Student: The target is ribosomal protein bL25 from Aeromonadales, part of the large subunit. Its sequence is: MAITLDAVVRTDLGRGASRRLRREARIPAIIVAPGQETVSITLDEKKLIVAALKDEFYSETVTINLDGSAIAVKPVAMQRHPVTSRIIHVDFMRV

The starting nanobody is: QVQLQESGGGLVQAGGSLRLSCTTSGFTSDGLPHSWFRQAPGEEREFVGAILWAYDITDYADSVKGRFTISRDNAKNTFYLQMNSLKTEDTAVYYCARQSPDGYRLGHGVWGQGTQVTVSS

In silico complex, binder last:
């Protein structure tokens, strides 16, 4: 069963942008690929939470739909708030 | 060290009901998901359902949606899987799990030992 998440390219990287995104229930994330620049994206918090409940999110390839393109990735890191455990950032590696 | 213990498994006839319990030996955060998984012989472990109290989120696999319900007791140290309208396809070892809060350990870092559910025709 493939997991797919819709994403939007993140172009506002200024001070306070990440805090604003989380207030709007959007989670900042990156896609890293060898020899390529990192792509900064945002994901819907609720959809990310539901996807991350499943083993497939961690053990299989995840598809990110970005601007009409499908990108195959794997999560490699997930930062959580130390008190609330809310997801605050996810790192993906392009596969 | 957090530990999870499943109980309530057993033999039940198709169409019947069974309630599984998962007791944690420790305090947990409302922001961490608590999940049920199952594994039938010769098959990969399958997501059954999960609950995340802080966001009032539940999610269930399509194969169990409408038949299984996850709940939590008032003391917040036990959560349940209520299984109704059981089918022979539900036969498996059932595991409870909790997601890891550690950014370097992705996924479910804490697992119970499992409890067998057998549904006979």
């Amino acid at each position: 069963m493939a997991i797919t998440l819709d994403a939007v390219v993140r172009t506002d990287l200024g001070r306070g942008a990440s805090r604003r995104l989380r207030r709007e229930a959007r989670i900042p994330a990156i896609i890293v690929a060898p020899g390529q620049e990192t792509v900064s994206i945002t994901l819907d918090e609720k959809k990310l939470i539901v996807a991350a409940l499943k083993d497939e999110f961690y053990s299989e390839t995840v598809t990110i739909n970005l601007d009409g393109s499908a990108i195959a990735v794997k999560p490699v890191a997930m930062q959580r708030h130390p008190v609330t455990s809310r997801i605050i950032h996810v790192d993906f590696m392009r596969v | 060290q957090v530990q999870l213990q499943e109980s309530g498994g057993g033999l039940v006839q198709a169409g019947g009901s069974l309630r599984l319990s998962c007791t944690t030996s420790g305090f947990t955060s409302d922001g961490l998901p608590h999940s049920w998984f199952r594994q039938a012989p010769g098959e990969e472990r399958e997501f059954v359902g999960a609950i995340l109290w802080a966001y009032d989120i539940t999610d269930y696999a399509d194969s169990v949606k409408g038949r299984f319900t996850i709940s939590r007791d008032n003391a917040k140290n036990t959560f349940y899987l209520q299984m109704n309208s059981l089918k022979t396809e539900d036969t498996a070892v059932y595991y409870c799990a909790r997601q890891s809060p550690d950014g370097y350990r992705l996924g479910h870092g804490v697992w119970g030992q499992g409890t067998q559910v057998t549904v006979s025709s």

Where is the site?

Tutor: It spans a helical stretch from Glu45 to Tyr58, a strand from Pro75 to Arg80, and the following loop. All structures and outcomes here are computed predictions, untested by experiment. Numbering is sequential along each chain, with no antibody scheme. Changes are always in the binder, and the residues they touch are the target's.

Student: The first step is p.Asp59Met in CDR2. The aspartate touches Val50 and forms a salt bridge with Lys54.

Tutor: Predicted affinity holds steady, so the start remains the current lead. Methionine meets Val50 and Leu53, perhaps offsetting the lost bridge with nonpolar contact.

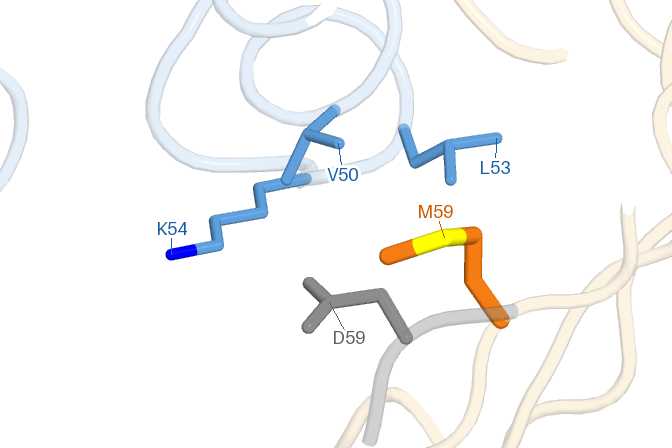
Here p.Asp59Met is shown with the old side chain gray, the new orange, and target Val50, Leu53 and Lys54 blue. Here and below, any dashes link polar atoms that lie close in one sampled model; some don't hold up in repeat predictions, and the text doesn't count them.

Student: What about p.Leu32Tyr/p.Ile57Leu? The CDR1 leucine rests on Arg80 and Ser85, the CDR2 isoleucine on Ile49.

Tutor: The pair is predicted to be harmless, but is not kept. The binder shifts, putting tyrosine against Tyr58, Met78 and Arg80, and the new leucine against Leu53, apparently an even trade.

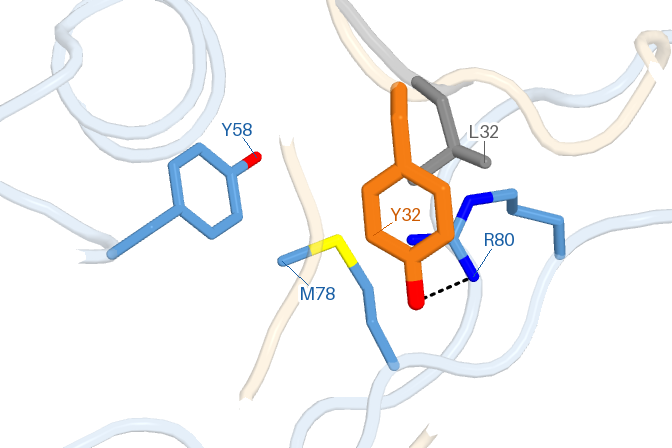
With the old binder superposed on the new pose, p.Leu32Tyr appears beside target Tyr58, Met78 and Arg80.

Student: And p.Gly103Met/p.Gly107Ile in CDR3? The first glycine grazes Ala77 and Met78, the second Tyr58.

Tutor: Predicted binding is weaker. No reliable arrangement emerges, so neither change can be singled out.

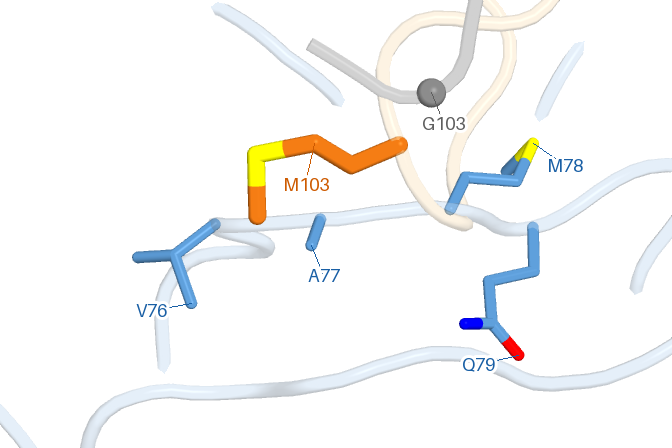
Overlaid on the earlier pose, p.Gly103Met appears beside target Val76 to Gln79.

Student: Next is p.Tyr55His/p.Gln99Val. The CDR2 tyrosine hydrogen-bonds to Glu45 and touches Ile49 and Arg86; the CDR3 glutamine bonds to Arg80 and the Ala52 backbone.

Tutor: This is expected to reduce affinity. The new contacts are uncertain, but valine's side chain cannot make glutamine's hydrogen bonds, which may contribute.

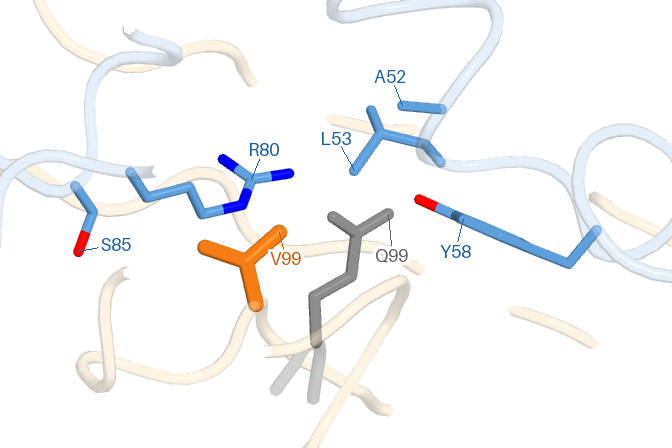
Target Ala52, Leu53, Tyr58 and Arg80 are shown with p.Gln99Val.

Student: What does p.Gly107Phe do alone, where glycine skims Tyr58?

Tutor: Predicted affinity decreases, and the placement is unclear. The loop may need glycine's small size or flexibility.

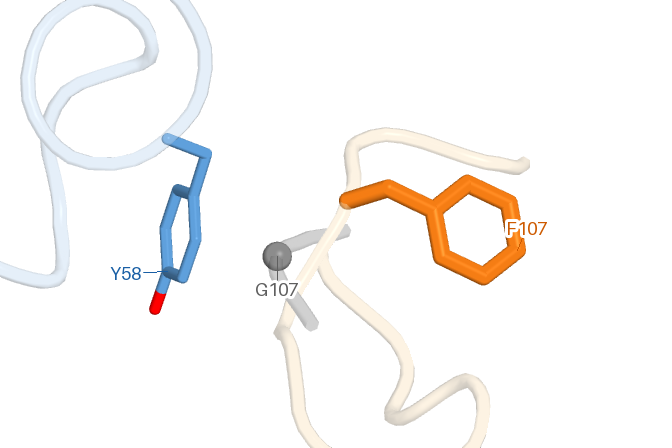
Target Tyr58 is shown with p.Gly107Phe.

Student: How about p.Ser35Phe/p.Leu106Tyr? The CDR1 serine brushes Leu53, while the CDR3 leucine nestles against Tyr58 and Pro75 to Met78.

Tutor: Together they are predicted to diminish binding. There is no dependable structure, though two added rings could crowd the interface.

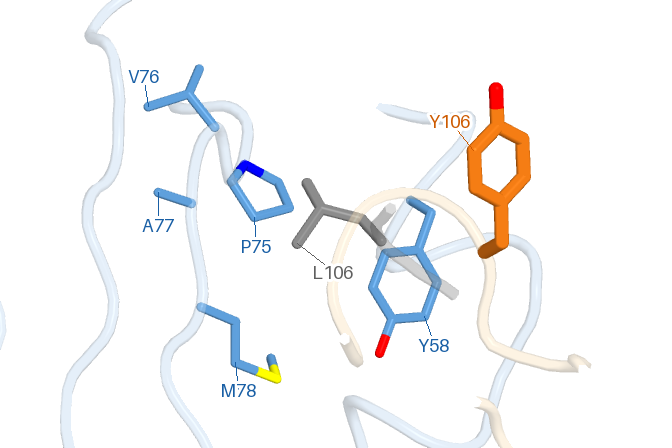
Here p.Leu106Tyr appears with target Tyr58 and Pro75 to Met78.

Student: And p.Leu106Met, against that same patch?

Tutor: Predicted binding is similar, so leucine stays. Methionine, flexible and nonpolar, reaches the same residues and presumably fills the same space.

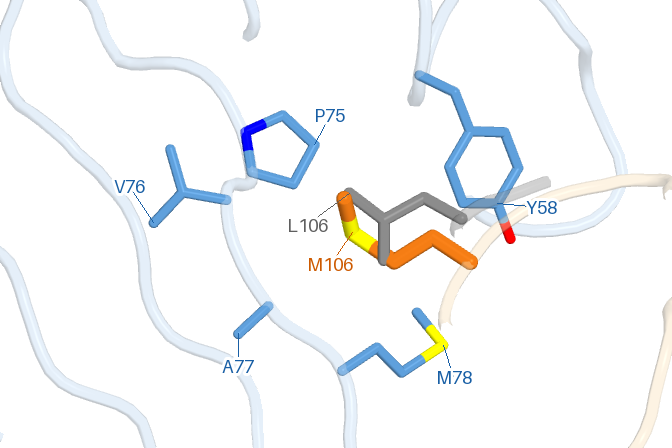
Target Tyr58 and Pro75 to Met78 are shown with p.Leu106Met.

Student: What of p.Pro33Val/p.Leu52Phe? The CDR1 proline lies against Leu53, the CDR2 leucine against Ile49.

Tutor: The pair is predicted to be harmful, leaving the contacts unresolved. Either lost proline rigidity or added bulk could be responsible.

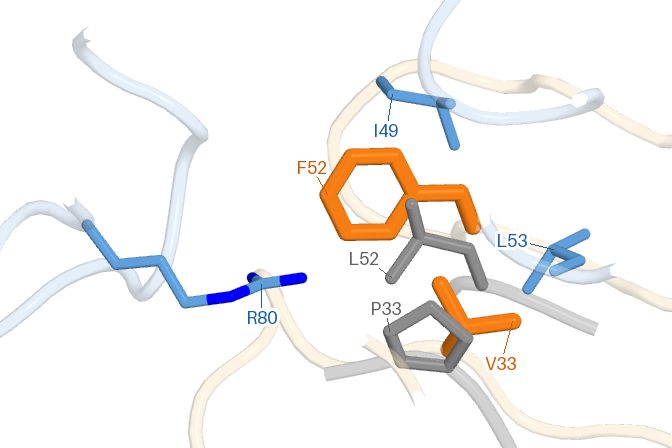
Here p.Pro33Val/p.Leu52Phe appears with target Ile49, Leu53 and Arg80.

Student: Then comes p.Gly31Glu/p.Gln99Leu. The CDR1 glycine lightly touches Arg80, Thr84 and Ser85, and the glutamine bonds to Ala52 and Arg80.

Tutor: Predicted affinity decreases, with no trustworthy placement. Leucine approximates glutamine's size without its polar tip, a plausible cost, although the glutamate may also matter.

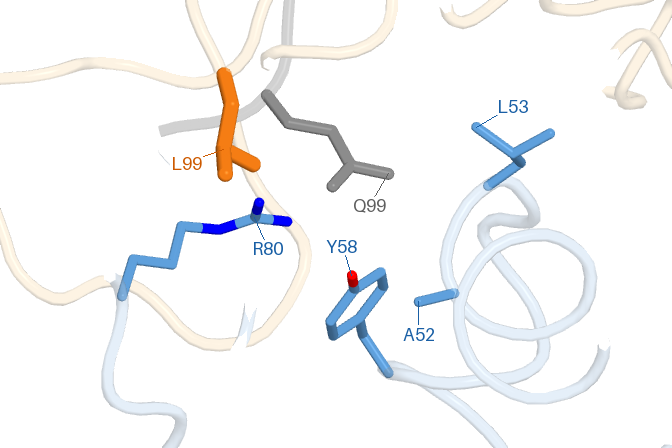
Overlaid on the earlier pose, p.Gln99Leu appears with target Ala52, Leu53, Tyr58 and Arg80.

Student: What about p.Gly103Arg, replacing the glycine that grazes Ala77 and Met78?

Tutor: It is predicted to boost binding greatly, and this becomes the current lead. Arginine lies against Gln79, and its backbone hydrogen-bonds to that of Met78, although binder Arg45 loses its salt bridge to target Asp55. A residue less flexible than glycine may help settle CDR3 along the strand.

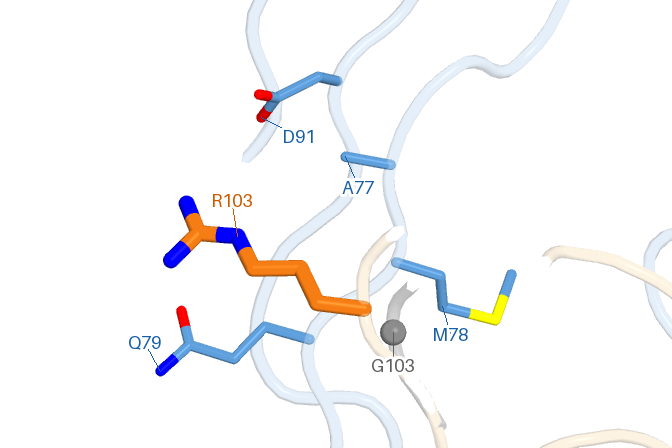
Target Ala77, Met78, Gln79 and Asp91 are shown with p.Gly103Arg.

Student: And p.Arg103Asp, reversing the charge beside Met78 and Gln79?

Tutor: Predicted binding is far weaker, and the arrangement is uncertain. Aspartate is short, negative and generally poor at strand pairing, any of which might explain it.

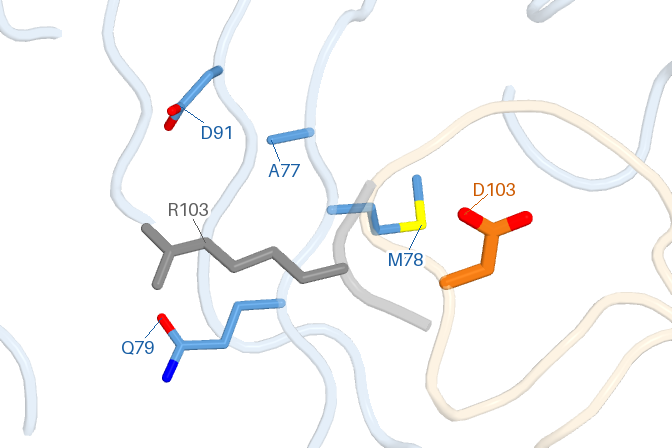
Overlaid on the earlier pose, p.Arg103Asp appears with target Ala77, Met78, Gln79 and Asp91.

Student: Next is p.Ala50Arg/p.Tyr55Phe in CDR2. Alanine touches Leu53; tyrosine touches Ile49 and hydrogen-bonds to Glu45.

Tutor: This is expected to reduce affinity sharply. Without a reliable structure, both a bulky charge beside Leu53 and the missing hydroxyl are suspects.

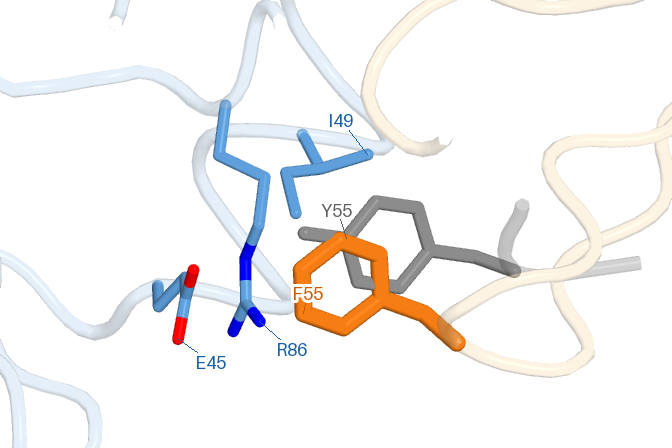
Target Glu45, Ile49 and Arg86 are shown with p.Tyr55Phe.

Student: How does p.Gly31Ser/p.Arg103Tyr fare? The glycine's backbone now bonds to Arg80, and the arginine lies along Met78 and Gln79.

Tutor: It is predicted to be harmless, and the current lead stands. Serine hydrogen-bonds to Ser85 and the Val83 backbone. Tyrosine covers Ala77 to Gln79 and preserves the Met78 backbone bond, suggesting that positive charge is not essential here.

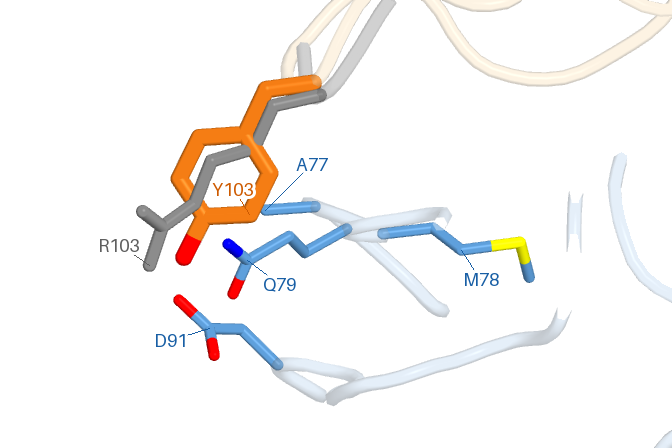
Here p.Arg103Tyr appears with target Ala77, Met78, Gln79 and Asp91.

Student: And p.Ile57Val/p.Gln99Ser? The isoleucine now contacts Val50 and Leu53, while the glutamine bonds to Tyr58 and the Ala52 backbone.

Tutor: Predicted affinity decreases steeply. The contacts cannot be assigned, but the shorter side chains may fail to reach their partners.

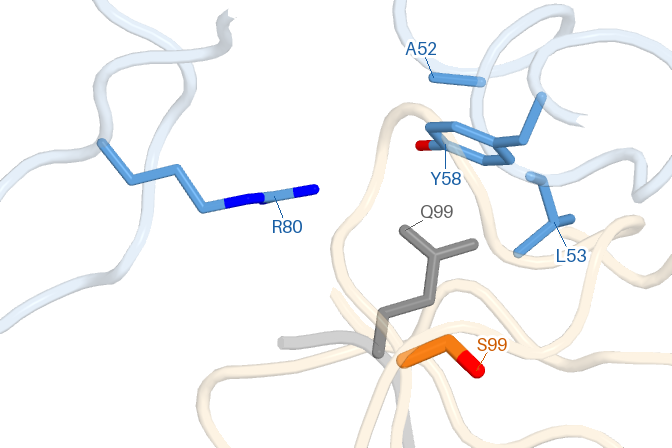
Overlaid on the earlier pose, p.Gln99Ser appears with target Ala52, Leu53, Tyr58 and Arg80.

Student: What about p.Trp53Pro/p.His108Tyr? The CDR2 tryptophan has no consistent partner, and the CDR3 histidine just reaches Asp55.

Tutor: The pair is predicted to be helpful, and both join the current lead. Tyrosine rests on Leu53 and hydrogen-bonds to its backbone, while the backbone of binder Ala54 gains a bond to target Arg86. Proline makes no lasting contact but might shape CDR2, so either change could contribute.

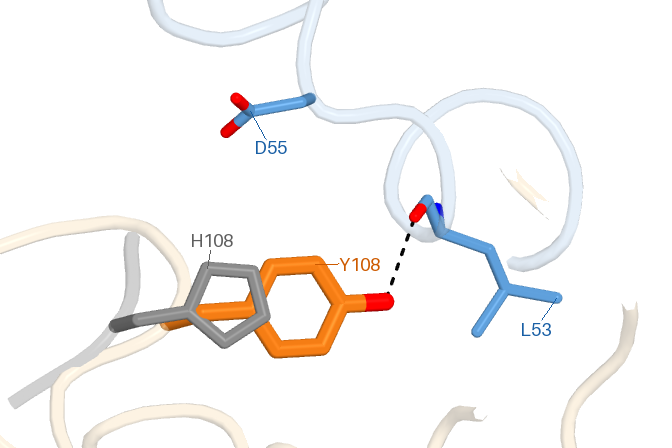
Target Leu53 and Asp55 are shown with p.His108Tyr.

Student: Then p.Gly31Gln/p.Leu52Asp? The glycine skims Thr84 and Ser85, and the leucine sits against Ile49 and Leu53.

Tutor: Predicted binding is stronger, so both carry forward. Aspartate still touches Ile49 and adds a salt bridge with Arg80, whereas glutamine remains peripheral. The charge pairing is a plausible cause, though no variant isolates it.

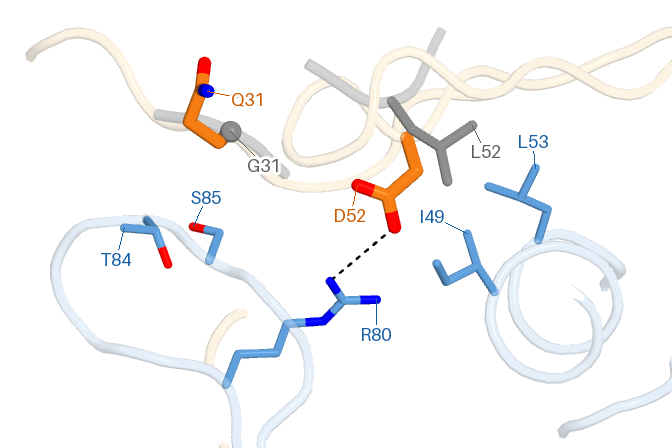
Here p.Gly31Gln/p.Leu52Asp appears with target Ile49, Leu53, Arg80, Thr84 and Ser85.

Student: What does p.Tyr108Ile do, given that tyrosine's contact and hydrogen bond with Leu53?

Tutor: Predicted affinity hardly moves, and tyrosine stays. Isoleucine loses both interactions and only brushes Asp55, so those contacts alone do not explain the earlier gain.

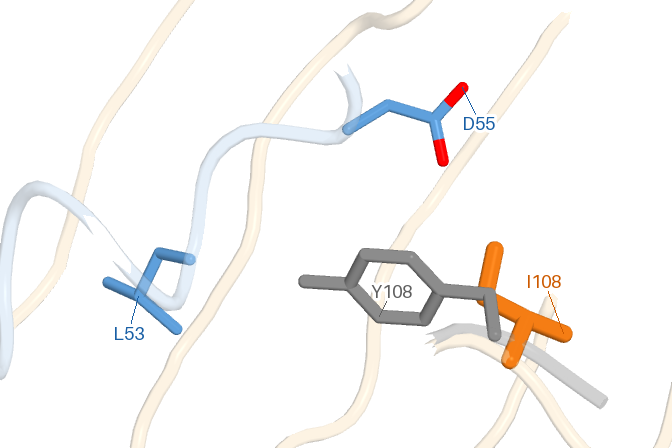
Target Leu53 and Asp55 are shown with p.Tyr108Ile.

Student: And p.Leu106Tyr by itself, where leucine meets Tyr58 and Pro75 to Met78?

Tutor: It is predicted to diminish binding. Tyrosine keeps those partners and adds hydrogen bonds to the Pro75 and Val76 backbones, so the contacts leave the loss unexplained.

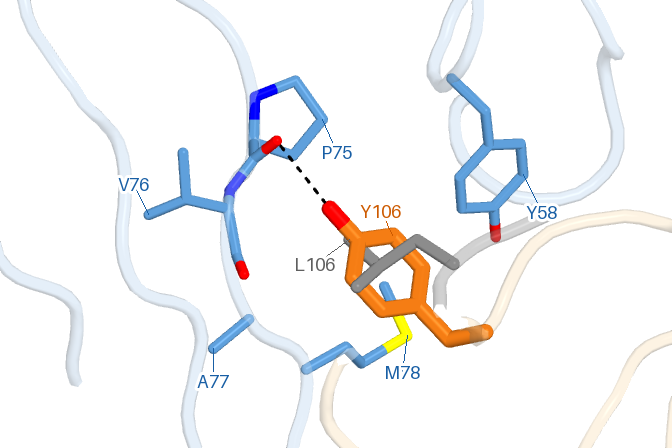
Here p.Leu106Tyr is shown beside target Tyr58 and Pro75 to Met78.

Student: Which design comes out best?

Tutor: The one carrying p.Gly31Gln/p.Leu52Asp/p.Trp53Pro/p.Gly103Arg/p.His108Tyr, whose predicted binding is far stronger than the start's, with a confidently modelled interface: QVQLQESGGGLVQAGGSLRLSCTTSGFTSDQLPHSWFRQAPGEEREFVGAIDPAYDITDYADSVKGRFTISRDNAKNTFYLQMNSLKTEDTAVYYCARQSPDRYRLGYGVWGQGTQVTVSS

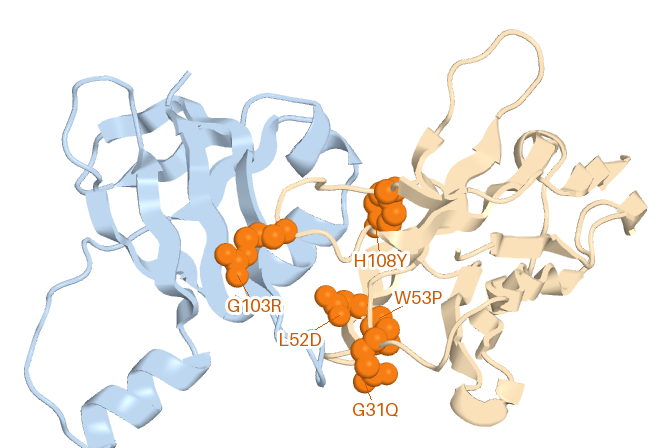
The final complex shows the target pale blue, the binder pale orange, and side chains differing from the start as orange spheres.

Student: So what does this target want from a binder?

Tutor: Along the target's strand, the predictions favor a residue at binder position 103 that pairs with the Met78 backbone, such as arginine or apparently tyrosine, and leucine or methionine at 106 for the patch by target Tyr58. Toward the helical stretch and loop, they favor designs with binder Asp52 facing target Arg80, a small Ala50 and Pro33 against target Leu53, and Tyr55 over target Ile49. They also favor keeping the hydrogen bonds of binder Gln99, though its replacements all come with a second change. Binder positions 31, 59 and 108 look tolerant.

The predictions argue against aspartate at 103, tyrosine at 106 and bulk at 107, and against assuming that extra hydrogen bonds make a better design.